Q: What surface does this nanobody cover on its target, a DUF6881 domain-containing protein from Streptomyces?

Target: MERAKFVEYWKVDWLHDFQNEPTRFYSEIGHDGYEVRKIQHYRDGRRLKADEFHESAEIGLSEIPVGAIEDVASQPDFAACLINREEFEQAWQSASWSTGVSGSPSKET

Starting nanobody: QLQLVESGGGLVQAGGSMRLSCAASRNIRNFVMGWHRQAPGKQRELVAKILPLSRGYADSVKGRFTISRDNTKNTVYLQMNSLKVEDTAVYYCAAQMEGDEWDYWGQGTQVTVSS

A model of the two together, with the target as the first chain:
Amino acid sequence: MERAKFVEYWKVDWLHDFQNEPTRFYSEIGHDGYEVRKIQHYRDGRRLKADEFHESAEIGLSEIPVGAIEDVASQPDFAACLINREEFEQAWQSASWSTGVSGSPSKET
Amino acid sequence: QLQLVESGGGLVQAGGSMRLSCAASRNIRNFVMGWHRQAPGKQRELVAKILPLSRGYADSVKGRFTISRDNTKNTVYLQMNSLKVEDTAVYYCAAQMEGDEWDYWGQGTQVTVSS
């Protein structure tokens, strides 16, 4: 990979009308281009986080290299920007681990 | 309108692997896509879900199944490894278009895991 070997932090807003899907993502992108931490913000005020050891049905890390932020930002329903570590860590500290132990959807019928 | 067609199912020995495909009739980049399964006599359950920037799995398949998509082919995949007899089910591809309901469904593909 030609990109520099340094950590990147992304903030991505996803514009949509789903009620129970995240509207904002924060990602920490490791030196190899893989996501190492993620935060998702929801309309109901939930803020979930995940790392290699704490994933769930609602939030999980990318299983492929994430690519360039410009590719996300060019898509019509996304607004994406790089952020610094301080902003990411503030979002991380305010987020909770998912309790999605069952893995059940919000509707069971 | 969105149409979904599953393929790739069949018979496999326990411990084996299988890859399911779900072809969509249009671009699915911004859809919430999912794989559900229904075993005989059981309720349908969500197995895996993929969002534009995220994915998630039911606990029963975590570490064994991987959901992915290829937006250039409008196709969603489910890679199933270390299959168990209890994974035997009809697997359905589904999509949410508006709200939180799974509005679009494929016809299903049978996966049978033999001991």

A: It covers a patch of strands and loops, plus part of a helix, where aromatic side chains lie among many acidic ones. Structures and binding outcomes here are all predictions, with no measurements behind them. Numbering runs sequentially along each chain rather than following an antibody scheme.

Q: The first trial is Lys49→His/Pro52→Phe/Gln96→Leu. In the binder's CDR2, Lys49 forms a salt bridge with target Glu21, and Pro52 rests on target Trp14 and Phe78. In CDR3, Gln96 meets target Phe18. Is the variant predicted to bind more tightly than the start?

A: No, less tightly. It has no reliable pose, and the three mutations' effects cannot be separated.

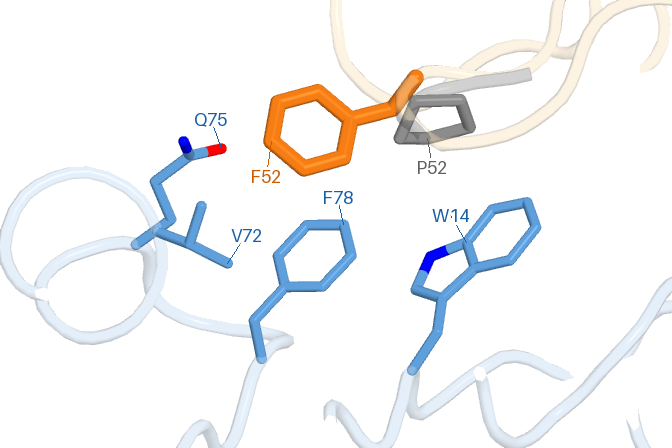
Pro52→Phe is overlaid on the earlier pose, with the old side chain gray, the new one orange, and target Trp14, Val72, Gln75 and Phe78 blue. Throughout, dashed lines are the polar contacts of just the one model drawn; the text follows the consensus of the predictions, so the two can differ.

Q: Asp100 in CDR3 hydrogen-bonds to target Gln19 and Asn20. Would you estimate that Asp100→Ser improves, impairs or maintains binding?

A: It likely maintains predicted binding, so the start stays. Serine makes no lasting contact, while binder Glu98 settles against the similarly charged target Asp17. The aspartate's hydrogen bonds seem dispensable.

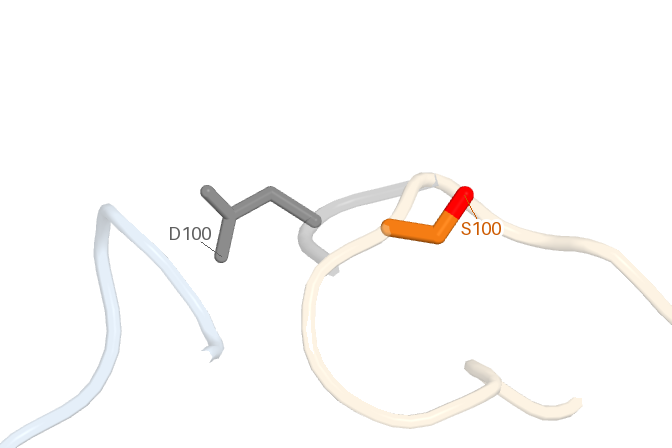
Asp100→Ser is shown with the old binder overlaid on the new pose and no target residue near enough to draw.

Q: Next is Asn30→Ser/Pro52→Ile/Leu53→Phe. Asn30 in CDR1 hydrogen-bonds to target Asp77, and Pro52 meets its aromatic pair. Leu53 nestles among target Val12, Phe25, Val72 and Phe78, its backbone bonding to Lys38. Should I expect binding to stay intact or change?

A: Expect a change for the worse. The pose is uncertain. Larger side chains may crowd this hydrophobic patch, but no single mutation can be blamed.

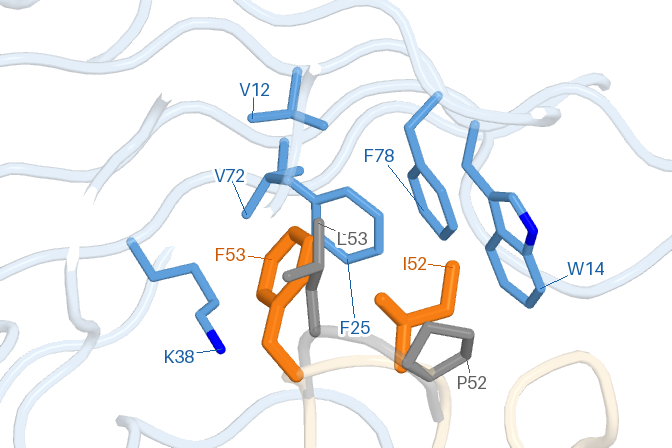
Leu53→Phe and Pro52→Ile are overlaid on the earlier pose beside target Trp14, Phe25, Val72 and Phe78.

Q: Glu98 in CDR3 only grazes target Phe18. Does the Glu98→Tyr variant bind more tightly in the predictions?

A: No, about as tightly, and it is not kept. The variant cannot be placed reliably, so whether the two rings meet is unknown.

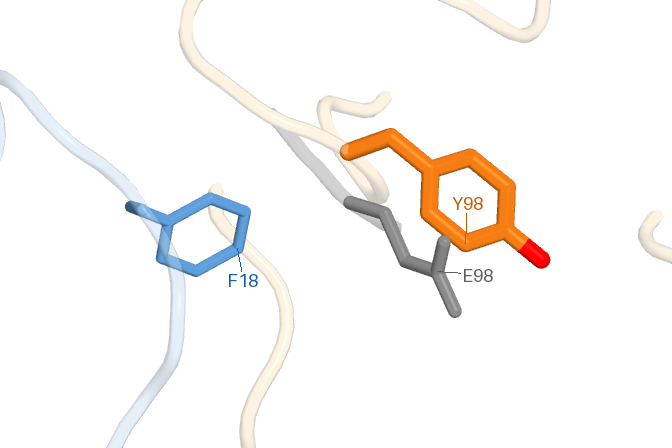
Glu98→Tyr is shown beside target Phe18.

Q: Lys49→Gly removes the side chain that pairs with target Glu21. What is your estimate?

A: It likely impairs modelled binding. No dependable pose emerges, but losing the salt bridge is a plausible cause, and glycine may also loosen the backbone.

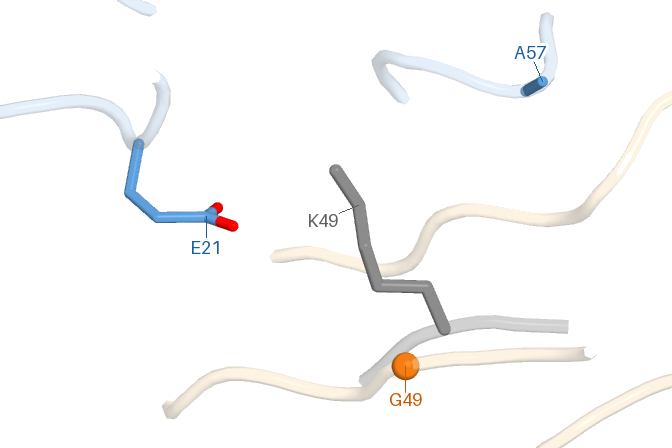
Lys49→Gly is shown with target Glu21 and Ala57.

Q: Arg55 in CDR2 has a salt bridge with target Glu63 and a backbone-to-backbone hydrogen bond with target Gly60. Should I expect Arg55→Leu to change binding?

A: Yes, for the better in the predictions, making this the best design so far. Leucine keeps the backbone bond and lies against Gly60. A compact nonpolar contact may be worth more here than a flexible salt bridge that competes with water.

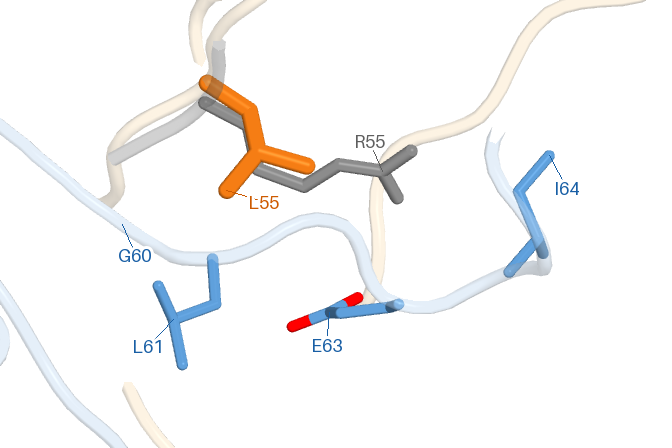
Arg55→Leu is shown with target Gly60, Leu61, Glu63 and Ile64.

Q: With Leu55 carried forward, Gln96→Tyr replaces a residue resting on target Phe18. Is predicted binding tighter than for the best design so far?

A: No, about as tight, so Gln96 stays. Tyrosine contacts target Phe18 and Glu21 and hydrogen-bonds to the latter. That bond may only repay the cost of taking water away from the carboxylate.

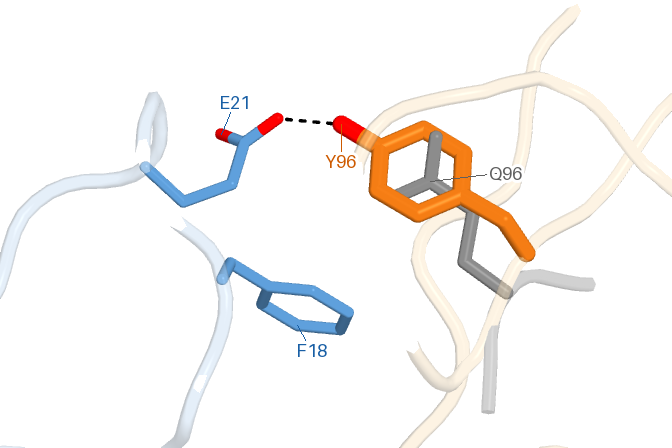
Gln96→Tyr is shown with target Phe18 and Glu21.

Q: Lys49→Glu reverses the charge facing target Glu21. Does that improve, impair or maintain computed binding?

A: It likely impairs it severely. The pose is unresolved, but the series suggests an electrostatic reason: glycine removes an attraction, whereas glutamate also introduces repulsion.

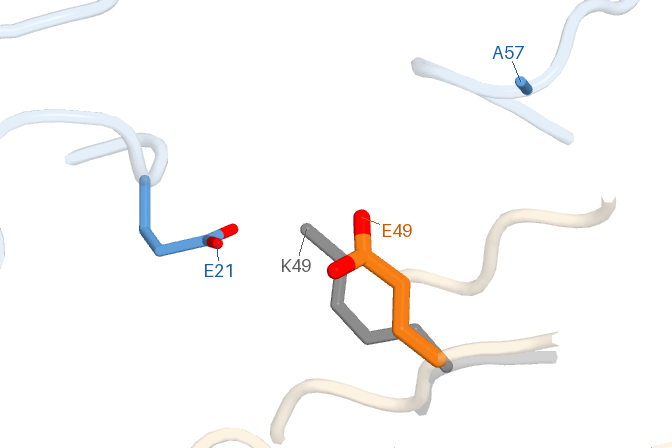
Lys49→Glu is shown with target Glu21 and Ala57.

Q: Leu51 in CDR2 sits against target Trp14 and Pro22. Should I expect Leu51→Ser to leave binding intact?

A: No, expect it to be much worse. There is no trustworthy pose, though a small polar serine probably cannot cover those nonpolar rings as leucine does.

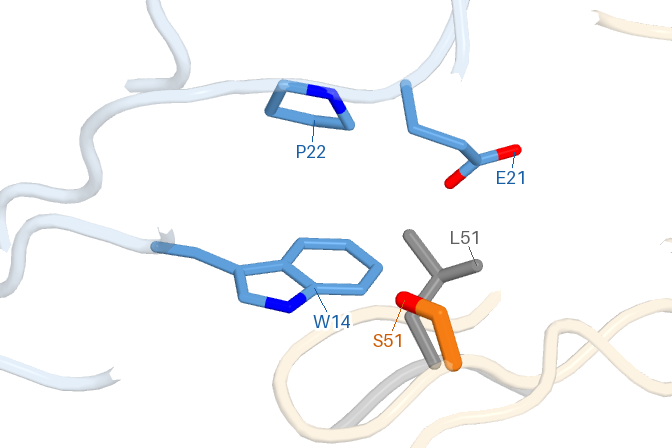
Leu51→Ser is shown with target Trp14, Glu21 and Pro22.

Q: Asp100→Ala removes the carboxylate beside its hydrogen-bond partners, target Gln19 and Asn20. Is this variant predicted to bind more tightly?

A: No, about as tightly, and Asp100 stays. Alanine just brushes Asn20. As with serine, the result suggests that these polar contacts add little overall, perhaps because water can replace them.

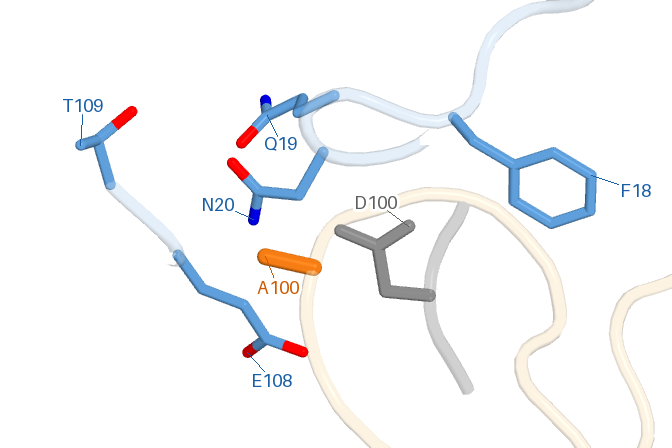
Asp100→Ala is shown with target Phe18, Gln19 and Asn20.

Q: Consider Pro52→Val/Leu55→Phe/Gly99→Arg. Pro52 contacts target Trp14 and Phe78, Leu55 lies on target Gly60, and Gly99 in CDR3 skims target Asp17 and Phe18. What is your estimate?

A: It likely impairs predicted binding by a wide margin. Replacing proline and glycine could reshape both loops, but with three mutations and no settled pose, the cause remains open.

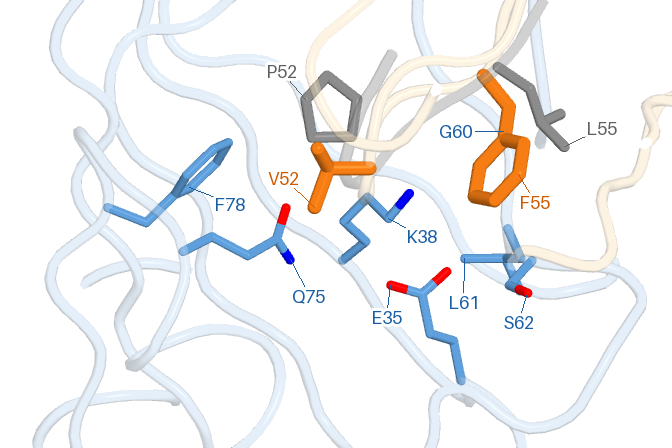
Leu55→Phe and Pro52→Val are shown with target Lys38, Gly60, Leu61 and Phe78.

Q: Gly56 in CDR2 makes only glancing contact with target Ala57. Should I expect Gly56→Gln to change binding?

A: Yes, expect a large change for the worse. The new contacts cannot be assigned. There may be no room for a side chain here, or the loop may need backbone angles that favor glycine.

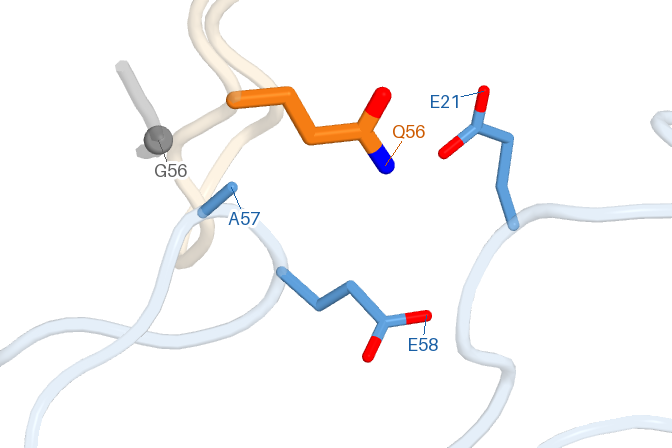
Gly56→Gln is shown with target Glu21, Ala57 and Glu58.

Q: Next is Asn30→Phe/Pro52→Leu/Gly99→Glu. Asn30 now lightly touches target Trp14, Gln75, Asp77 and Phe78. Pro52 still rests on its aromatic pair, and Gly99 skims target Asp17 and Phe18. Is modelled binding tighter?

A: No, far less tight, with no reliable pose to explain it. Every variant replacing Pro52 has ranked lower, which hints that proline fits this spot, although each also carries other mutations.

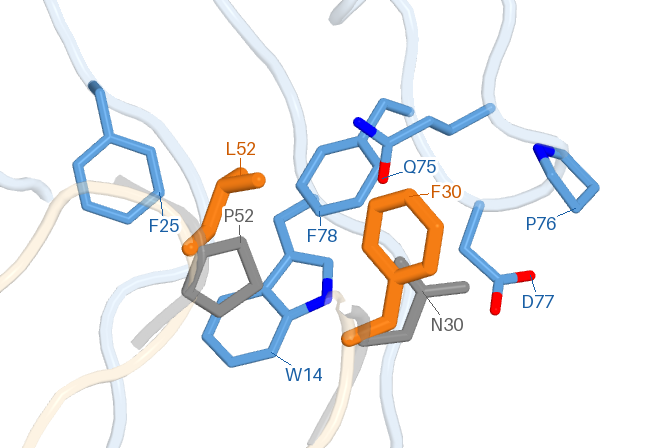
Asn30→Phe and Pro52→Leu are overlaid on the earlier pose beside target Trp14, Gln75, Asp77 and Phe78.

Q: Trp102 in CDR3 has no persistent contact with the target. Does Trp102→Glu improve, impair or maintain predicted binding?

A: It likely improves it greatly, giving the new best design so far. Glutamate makes no steady contact either. Elsewhere, binder Leu55 gains contact with target Glu63, and binder Glu98 meets target His16 and hydrogen-bonds to the backbone of Asp17. Binder Asp100 lets go of target Gln19. The benefit therefore seems indirect, perhaps through a different seating of CDR3.

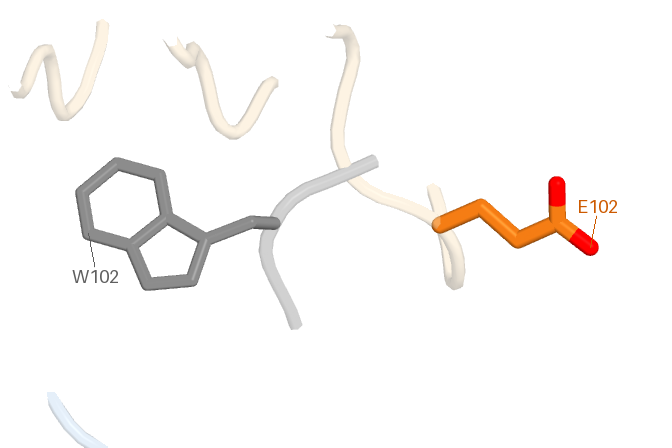
Trp102→Glu is shown with the old binder overlaid on the new pose and no target residue near enough to draw.

Q: With Glu102 carried forward, Glu98→Asp shortens the side chain lying against target His16, Asp17 and Phe18. Should I expect binding to stay intact?

A: Yes, expect it to stay about the same, so the mutation is not kept. Aspartate preserves those contacts and the bond to Asp17's backbone, and still sits near its negative charge. Binder Gln96 loses its packing against Phe18. Either acid appears able to reach this loop.

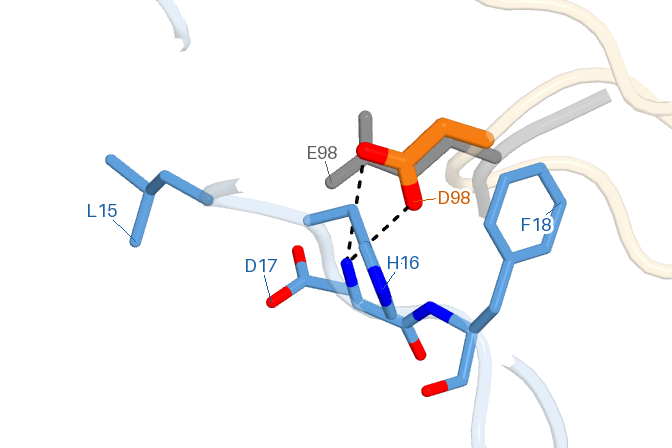
Glu98→Asp is shown with target Leu15, His16, Asp17 and Phe18.

Q: What about Gln96→Leu/Met97→Glu/Glu98→Asp? Gln96 rests on target Phe18, Met97 grazes it, and Glu98 lies along target His16 to Phe18. Is this variant predicted to bind more tightly?

A: Yes, more tightly, and all three mutations enter the best design so far. Leu96 and Glu97 only brush Phe18, while Asp98 keeps the glutamate's contacts. Glu98→Asp alone makes little difference, so the gain presumably involves one or both of the others, but the contacts do not explain it.

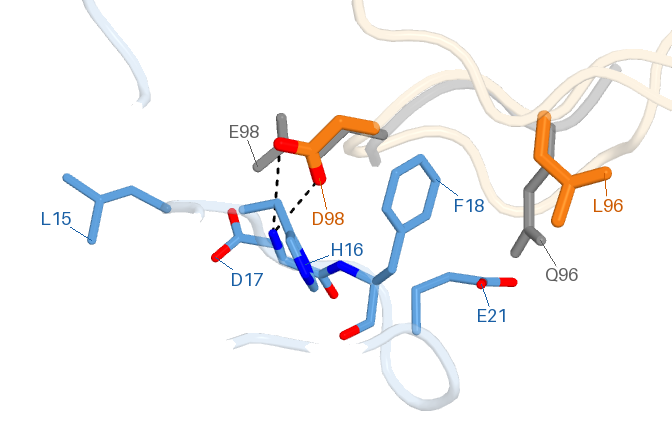
Glu98→Asp and Gln96→Leu are shown with target His16, Asp17, Phe18 and Glu21.

Q: Ser54 in CDR2 hydrogen-bonds to target Lys38 and Gln40. What is your estimate for Ser54→Lys?

A: It likely impairs computed binding severely. The binder shifts, Lys54 lands against target Gln75, and binder Leu55 loses its backbone bond to target Gly60 and its packing on Gly60 and Glu63. A long, positive side chain probably fits poorly beside Lys38 and displaces the loop.

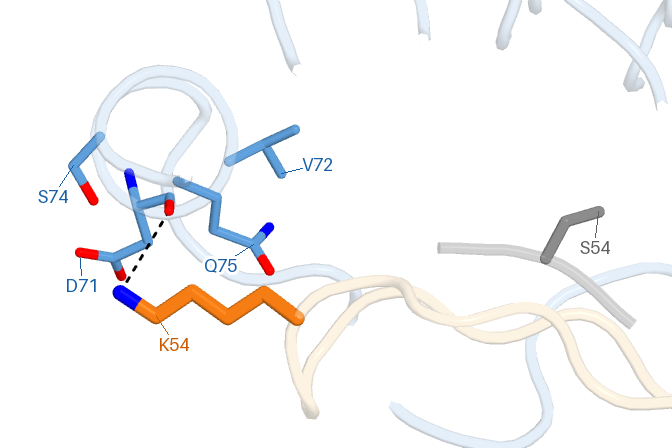
Ser54→Lys is shown with the old binder overlaid on the new pose, beside target Asp71, Val72, Ser74 and Gln75.

Q: Which design ranks highest overall?

A: The one carrying Arg55→Leu/Gln96→Leu/Met97→Glu/Glu98→Asp/Trp102→Glu. It is predicted to bind far better than the start, and its interface is modelled with confidence.

Its sequence: QLQLVESGGGLVQAGGSMRLSCAASRNIRNFVMGWHRQAPGKQRELVAKILPLSLGYADSVKGRFTISRDNTKNTVYLQMNSLKVEDTAVYYCAALEDGDEEDYWGQGTQVTVSS

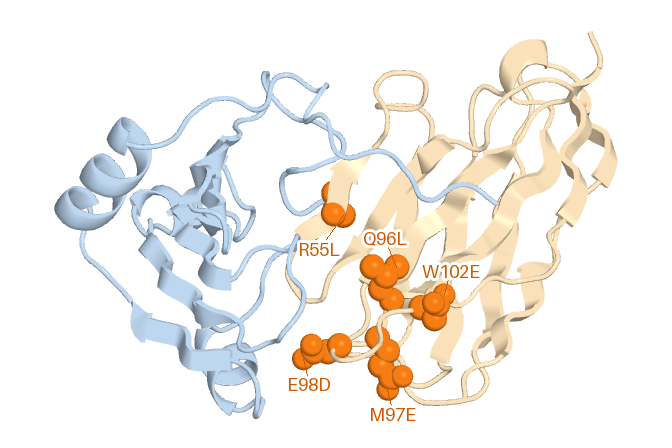
The whole final complex is shown with the target pale blue, the binder pale orange, and side chains that differ from the start as orange spheres.

Q: What does this target want from a binder?

A: The predictions favor a closely fitted CDR2. That means a positive Lys49 opposite target Glu21, a hydrophobic Leu51 on target Trp14 and Pro22, a small polar Ser54 beside target Lys38 and Gln40, and glycine at 56. Leucine is preferred over arginine at 55, where the backbone pairs with target Gly60. Pro52 and Leu53 cover the aromatic patch and look worth keeping, though neither is changed alone.

CDR3 is more tolerant. Either acid at 98 can lie along target His16 to Phe18, and the hydrogen bonds at 100 appear optional. The predictions favor glutamate over tryptophan at 102, apparently indirectly, and Leu96, Glu97 and Asp98 as a set. They disfavor removing or reversing the charge at 49, a small polar residue at 51, lysine at 54 and glutamine at 56.